# Side-chain requirements of a minibinder against EngB

Target, the probable bacterial GTP-binding protein EngB: MKITSVEFIKSVVDLSQIPREPLPEIAFAGRSNVGKSSLINCLLNRRKLAKISGTPGKTRHLNYFKINRNFYFVDLPGYGYARVSRQEQRRWRELIEAYLQASTRVAAVVSIIDSRIGPTPLDLQLHEWLDDLRLAKIVVATKADKLSRGALGRQLAALTKQMKTLDGAIIPFSSVTGTGKKELWSEIAKMLEK

Starting minibinder, 79 residues: MSARLSPRALAYLARFYLQDLRDGAASDNPTAARFSRRRFLRFMRENGVSPDGVREYLRAMGYRRFPPELDAVFERYSR

Modelled complex:
């Protein structure tokens, strides 16, 4: 994908605030600290795009970026970190559920897991939920540069078996080396054309 | 939705799709207009909702007049 423009549109805390212009959306989901911001910045050839929101620590915000004036990246709040209360986790779930159920624009959800650790229970719950809603998902295993080629191949095979419903292969990704960037863009482009 | 949605849920979705259709038509970006029409049409086909069904759902949500943007979608649904 050739990127001609990237524009931060807004941070929203509820669905009444989403951008009015109806364009396809690619949503990004994953546990806090899984490398989601680094992955988005890598995809967009930007160093610190996530800081354009200007409000660190706003864990329940959806961040909208317009790409090439023709589609959105939607950065969903990170989940599953132990230092947040059960009430905060419930509110996260409610926002994400509302976003996915009411969204008329979602083309795919990029689900980001750590290649060395695999999916958390919350990642698996998200995947099951996406399957129930029949929303397309693209699974990305980050930090692939931390594994040897042989270990990575074995881990990807194990992850594929553990995740029983995939629309395509798990994409190994490294924001450090750029591994998987071209493949991830290829899958995103396919989803945008649907 | 592979599972059949309730009439109330379909009415709510029709309202959301209609809002996107109107905002797409008002946009200077032809991609937004085409996308919103495509998604409305997909909503109708995936849920088996005819143009009359759309009108019924929107009437239940309080619409007394149907925006002209629906005409193009309804014509394409019938093809």
């Amino acid at each position: 994908m050739k990127i001609t423009s990237v524009e931060f549109i807004k941070s929203v805390v509820d669905l009444s605030q989403i951008p009015r212009e109806p364009l396809p959306e690619i949503a990004f989901a994953g546990r806090s600290n899984v490398g989601k911001s680094s992955l988005i910045n890598c995809l967009l050839n930007r160093r610190k795009l996530a800081k354009i929101s200007g409000t660190p620590g706003k864990t329940r915000h959806l961040n909208y970026f317009k790409i090439n004036r023709n589609f959105y990246f939607v950065d969903l709040p990170g989940y599953g970190y132990a230092r947040v209360s059960r009430q905060e986790q419930r509110r996260w779930r409610e926002l994400i559920e509302a976003y996915l159920q009411a969204s008329t624009r979602v083309a795919a959800v990029v689900s980001i897991i750590d290649s060395r650790i695999g999916p958390t229970p919350l990642d698996l719950q998200l995947h099951e939920w996406l399957d129930d809603l029949r929303l397309a998902k693209i699974v990305v295993a980050t930090k692939a540069d931390k594994l040897s080629r042989g270990a990575l191949g074995r881990q990807l095979a194990a992850l594929t078996k553990q995740m029983k419903t995939l629309d395509g292969a798990i994409i190994p990704f490294s924001s450090v080396t750029g591994t998987g960037k071209k493949e991830l863009w290829s899958e995103i482009a396919k989803m945008l054309e649907k | 939705m592979s599972a059949r949605l309730s009439p109330r849920a379909l009415a709510y979705l029709a309202r959301f799709y209609l809002q996107d259709l109107r905002d797409g038509a008002a946009s200077d970006n032809p991609t937004a207009a085409r996308f919103s029409r495509r998604r409305f049409l997909r909503f109708m086909r995936e849920n088996g909702v005819s143009p009359d069904g759309v009108r019924e759902y929107l009437r239940a949500m309080g619409y007394r007049r149907f925006p002209p943007e629906l005409d193009a979608v309804f014509e394409r649904y019938s093809r």

The site lay mainly on two target loops, Arg20 to Pro24 and Ala102 to Ala107, with Arg69, Asn70, Arg134 and the C-terminus nearby. The binder faced it chiefly with helices 1 and 2 and their connecting loop. All structures and binding effects were computed and would need experimental confirmation. Each round mutated the parent sequence, meaning the best binder so far.

## Round 1. p.Leu13Ile

Given p.Leu13Ile, the binder was predicted to bind no differently. Leu13, on helix 1, only grazed target Gln101, and isoleucine made no stable contact, so little packing seemed to be at stake. Leucine was retained.

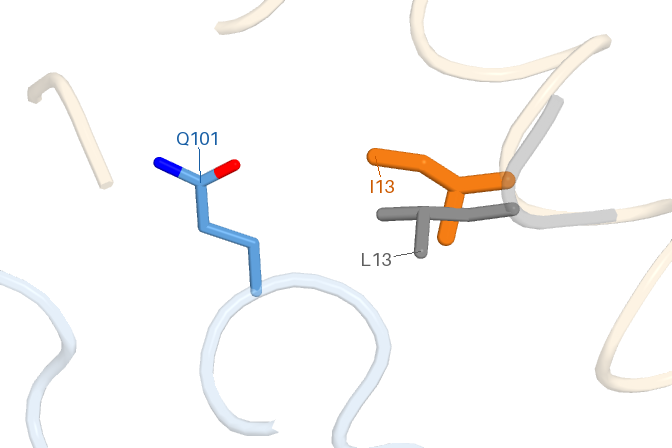
The p.Leu13Ile mutation near target Gln101, with the old side chain gray, the new one orange and target residues blue. Dashes in these pictures mark polar contacts in a single prediction; only those that persist from model to model count as bonds in the text.

## Round 2. p.Arg39Phe

The p.Arg39Phe variant was predicted to bind far less strongly and was discarded. Arg39, on helix 2, had hydrogen-bonded to the backbone of target Thr104 and Val106 and rested against Arg105. Phenylalanine packed against target Pro22, Leu23, Pro24, Thr104 and Arg105 and bonded to Thr104 through its own backbone, but its ring could not replace arginine's hydrogen-bond donors. Binder Asp20 also lost its bond to target Thr104. The added packing apparently did not repay these polar losses.

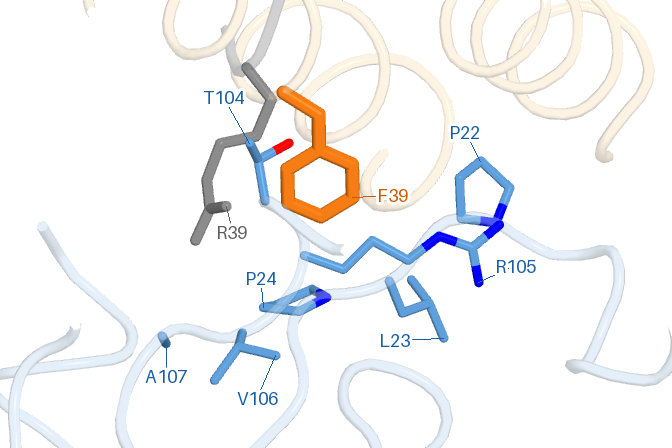
The p.Arg39Phe mutation with target Pro22 to Pro24 and Thr104 to Ala107.

## Round 3. p.Tyr17His

The p.Tyr17His mutation was predicted to enhance affinity, and the variant became the parent sequence. Both rings packed against target Thr104 from helix 1. The smaller histidine may have fitted better beside this polar residue, but the contacts alone did not explain the gain.

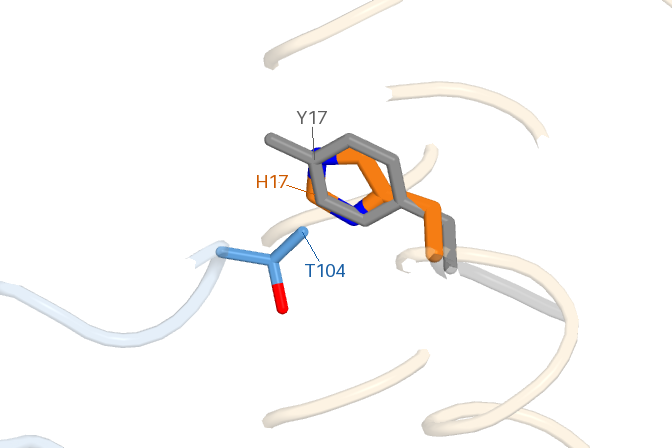
The p.Tyr17His mutation beside target Thr104.

## Round 4. p.Phe16Leu and p.Asp20Asn

For p.Phe16Leu with p.Asp20Asn, both on helix 1, computed binding improved, and both were carried forward. Leu16 kept phenylalanine's contact with target Ala102 and also reached Thr104. Asn20 preserved the packing on target Pro22 and Arg105 and the hydrogen bond to Thr104, while exchanging a salt bridge with Arg105 for a hydrogen bond. Binder Tyr12 additionally settled against target Ala102. Helix 1 may have seated more closely, although neither mutation could be credited separately.

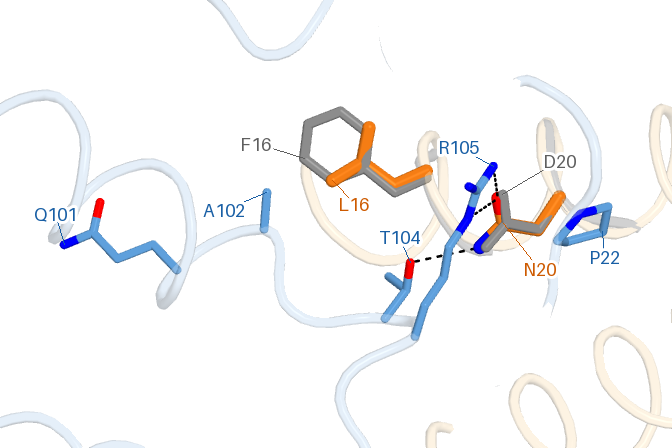
The p.Phe16Leu and p.Asp20Asn mutations with target Pro22, Ala102, Thr104 and Arg105.

## Round 5. p.Tyr12Trp

The modelled outcome of p.Tyr12Trp was no real change in binding. Tyr12, on helix 1, lay against target Ala102, and the larger indole extended this contact to Gln101. The position evidently had room for either aromatic ring, and tyrosine stayed.

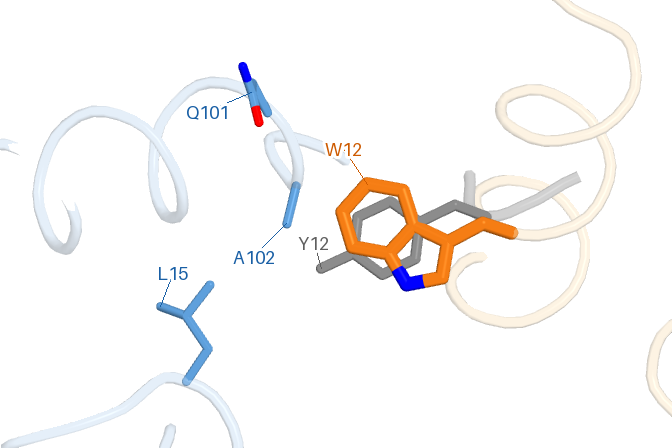
The p.Tyr12Trp mutation with target Leu15, Gln101 and Ala102.

## Round 6. p.Thr31Ile

Benchmarked against the parent sequence, p.Thr31Ile ranked about equally for predicted binding and was not adopted. Thr31, on helix 2, packed on target Leu23 and hydrogen-bonded to Asn70. Isoleucine, similarly branched but lacking the hydroxyl, packed on both, and the backbone of binder Glu46 gained a bond to target Arg134. The threonine hydrogen bond thus appeared replaceable.

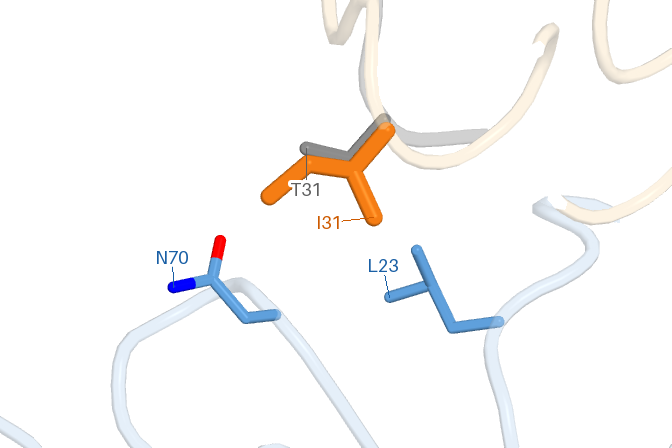
The p.Thr31Ile mutation with target Leu23 and Asn70.

## Round 7. p.Leu16Met and p.Asp23Thr

Given p.Leu16Met and p.Asp23Thr on helix 1, the binder was expected to bind worse, and the pair was dropped. Whereas leucine had packed on target Ala102 and Thr104, methionine merely brushed Thr104, although binder Leu13 now met Ala102. Thr23 touched target Arg20 and Pro22 but lacked aspartate's salt bridge to Arg20. Looser packing, the lost polar contact or both could have been responsible.

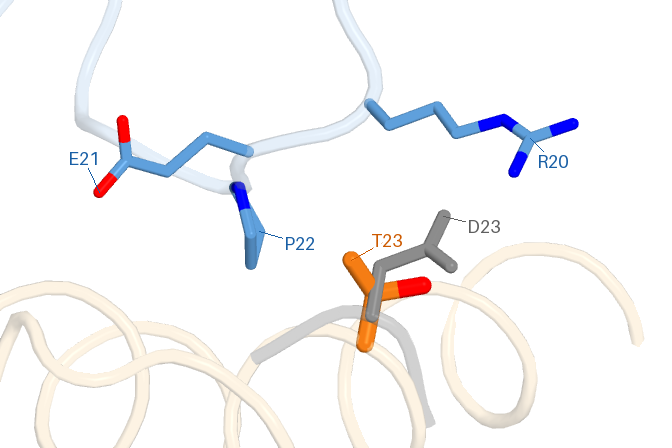
The p.Asp23Thr mutation with target Arg20, Glu21 and Pro22.

## Round 8. p.Gln19Lys and p.Phe35Trp

The variant combining p.Gln19Lys and p.Phe35Trp was predicted to bind about as strongly and was not kept. On helix 1, Gln19 had skimmed target Arg20, whereas lysine placed a positive charge near the like-charged Arg105. On helix 2, Phe35 had covered target Pro22, Leu23, Pro24 and Arg105. Tryptophan gave up Pro22, reached Ala107 and hydrogen-bonded to the Arg105 backbone. Elsewhere, binder Arg38 gained a bond to the target Glu193 backbone, while Arg39 lost its bond to target Thr104. Gains and losses may have cancelled.

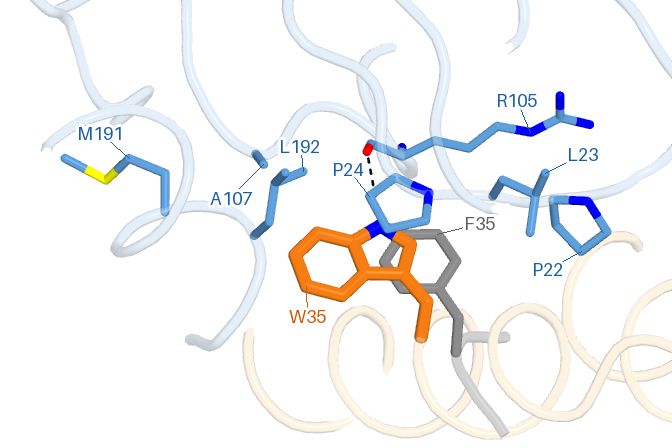
The p.Phe35Trp mutation with target Pro22 to Pro24, Arg105 and Ala107.

## Round 9. p.Ala32Ile

The p.Ala32Ile mutation was predicted to reduce affinity sharply and was rejected. Ala32, on helix 2, sat against target Glu21 and Pro22, and isoleucine added Leu23. However, binder Asn20 and Ser27 lost their hydrogen bonds to target Arg105 and Glu21, respectively, and binder Tyr12 left Ala102. The extra bulk probably acted as a wedge where a methyl group had allowed close approach.

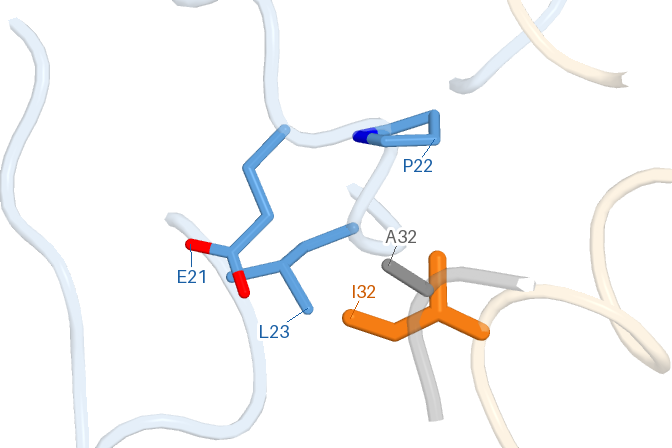
The p.Ala32Ile mutation with target Glu21, Pro22 and Leu23.

## Round 10. p.Arg4Asn

For p.Arg4Asn, computed binding was essentially unchanged, and arginine remained. Neither residue, in the binder's N-terminal loop, held a stable contact with the target. Binder Arg38 and Arg42 made new contacts with target Lys194, without evident benefit.

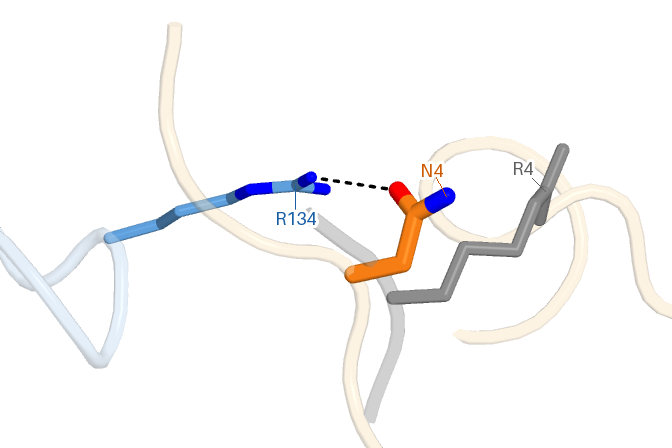
The p.Arg4Asn mutation with target Arg134.

## Round 11. p.Ala3Arg

The predicted outcome of p.Ala3Arg was no appreciable change in binding, so alanine was kept. The backbone of Ala3, in the same loop, had hydrogen-bonded to target Arg134, whereas arginine only glanced off Asp132 and Arg134. That peripheral bond seemed to contribute little.

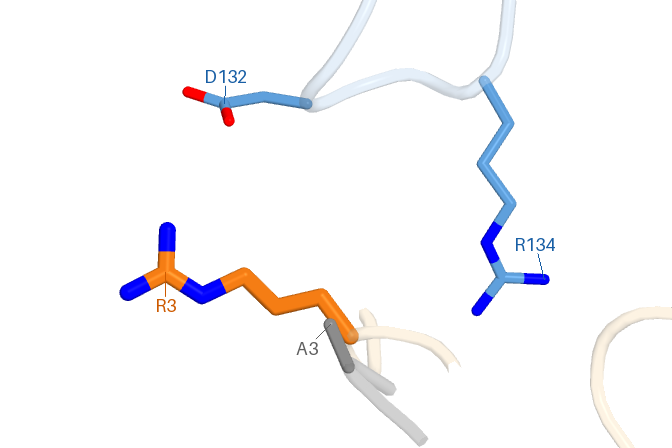
The p.Ala3Arg mutation with target Asp132 and Arg134.

## Round 12. p.Asn20Tyr and p.Ala32Tyr

Against the parent sequence, p.Asn20Tyr with p.Ala32Tyr ranked far lower for predicted binding and was discarded. Both original residues had touched target Pro22, and Asn20 had also bonded to target Thr104 and Arg105. The variant could not be placed reliably, so its contacts were unknown. Crowding by the large rings was plausible, consistent with round 9, but their effects could not be separated.

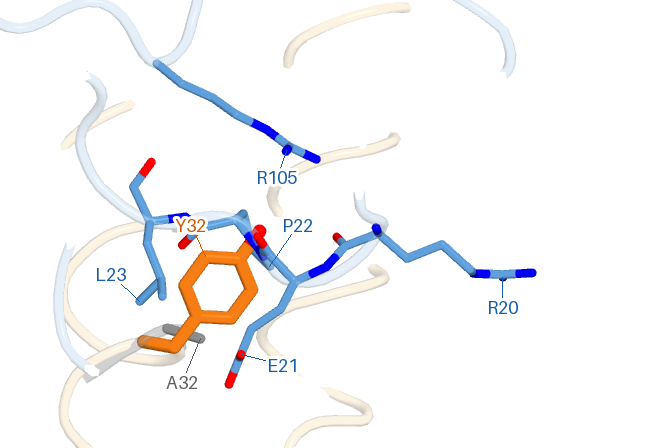
The p.Ala32Tyr mutation with target Arg20 to Leu23 and Arg105, the variant being superimposed on the earlier design's pose.

## Round 13. p.Ser2Ala

Given p.Ser2Ala, the binder was expected to bind much as before, and serine stayed. Ser2 made only marginal contact with target Arg134, while alanine packed against it. The N-terminal loop again appeared to have little influence.

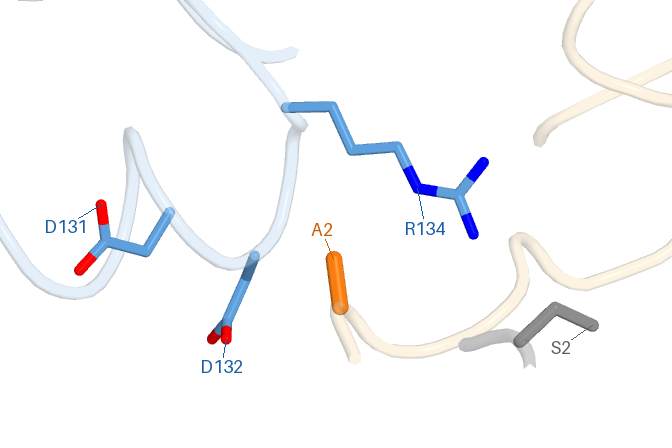
The p.Ser2Ala mutation with target Asp131, Asp132 and Arg134, the old binder being superimposed on the new pose.

## Round 14. p.Asn20Gln and p.Ser36Met

The variant carrying p.Asn20Gln and p.Ser36Met was predicted to bind far less strongly and was set aside. Glutamine, one methylene longer, kept the hydrogen bond to target Arg105 but lost the bond to Thr104 and the contact with Pro22. On helix 2, Ser36 had touched target Pro22, and methionine reached Arg105 as well. Binder Tyr12, Leu16 and Asp23 all lost packing, suggesting that one or both longer side chains displaced helix 1.

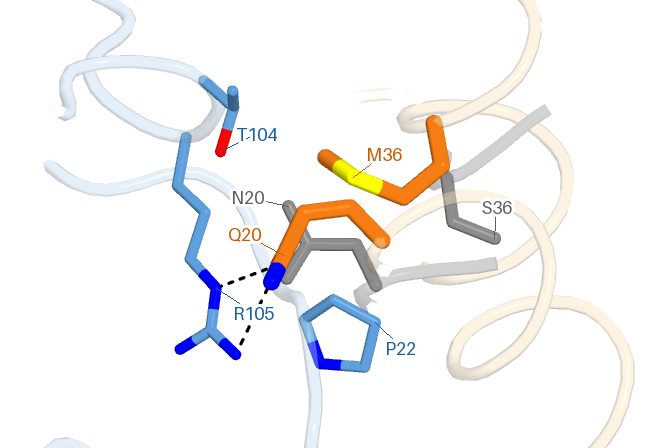
The p.Asn20Gln and p.Ser36Met mutations with target Pro22, Thr104 and Arg105.

## Round 15. p.Asp23Asn

The p.Asp23Asn mutation was predicted to be affinity-neutral and was not adopted. Asparagine replaced the salt bridge to target Arg20 with hydrogen bonds to that residue's side chain and backbone, and also touched Pro22. Binder Asn29 switched a hydrogen bond from target Glu21 to Asn70. Negative charge at binder position 23 seemed dispensable when hydrogen bonds took its place.

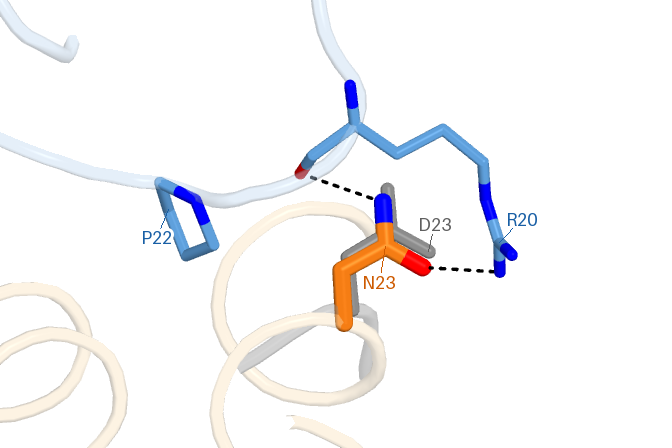
The p.Asp23Asn mutation with target Arg20 and Pro22.

## Round 16. p.Leu13Val and p.Leu16Phe

For p.Leu13Val with p.Leu16Phe, computed binding weakened, and both leucines were retained. Leu13 had lightly touched target Gln101 through Thr104, and valine grazed only Gln101 and Thr104. Restoring Phe16 kept the packing on target Ala102 but lost that on Thr104. Together with rounds 4 and 7, this suggested a preference for leucine at binder position 16, although it was never varied alone.

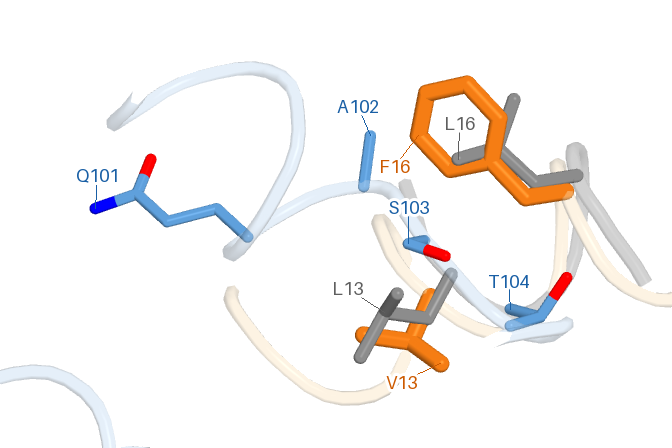
The p.Leu13Val and p.Leu16Phe mutations with target Gln101 to Thr104.

## Round 17. p.Leu13Ala and p.Arg39Asp

The modelled outcome of p.Leu13Ala with p.Arg39Asp was a large loss of binding, and the pair was rejected. Alanine gave up leucine's light contacts. Aspartate, short and unable to donate hydrogen bonds, lost arginine's bonds to the backbone of target Thr104 and Val106 and scarcely reached Thr104. Binder Tyr12 and Leu16 also left target Ala102, and Asn20 lost its bond to Arg105. Round 2 pointed to the missing arginine as the likelier cause, without excluding a contribution from Ala13.

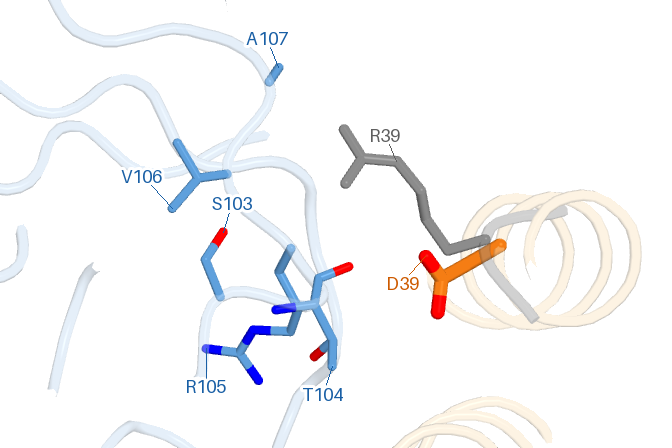
The p.Arg39Asp mutation with target Ser103 to Ala107.

## The final design and what the target favors

The best design overall was the round 4 variant: MSARLSPRALAYLARLHLQNLRDGAASDNPTAARFSRRRFLRFMRENGVSPDGVREYLRAMGYRRFPPELDAVFERYSR

It carried p.Phe16Leu, p.Tyr17His and p.Asp20Asn, had a confidently modelled interface and was predicted to bind better than the starting design.

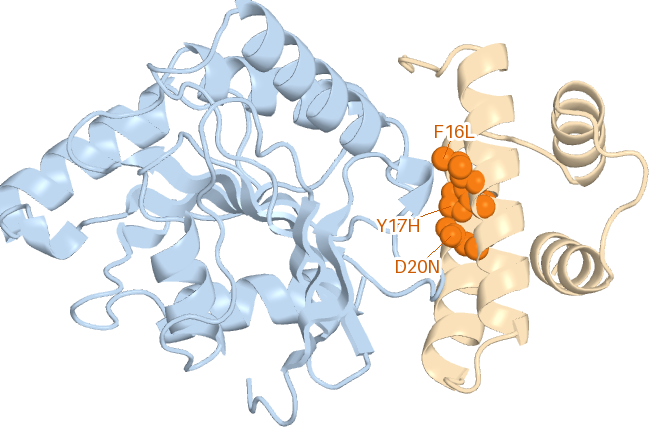
The final complex, with the target pale blue, the binder pale orange and the side chains that differ from the start as orange spheres.

The predictions favored a binder that fitted closely around target Pro22 and supplied hydrogen bonds to the Thr104 to Val106 stretch. On helix 1, this meant histidine over tyrosine at position 17 and, on the evidence of paired mutations, leucine at 16 and a short amide at 20. Position 23 accepted aspartate or asparagine opposite target Arg20. On helix 2, the predictions favored alanine at 32, arginine at 39 to reach the target backbone and, less certainly, a small residue at 36. An aromatic ring at 35 covered target Leu23 and Pro24, while binder Ser27 and Asn29, never varied, bonded to target Glu21.

Binder positions 2 to 4, 12 and 31 tolerated the substitutions tested, as did 13 when given isoleucine. The changes to avoid were replacing Arg39 and adding bulk at 32, and probably at 20 or 36, since the largest predicted losses came with these, even when the new side chain itself touched more of the target.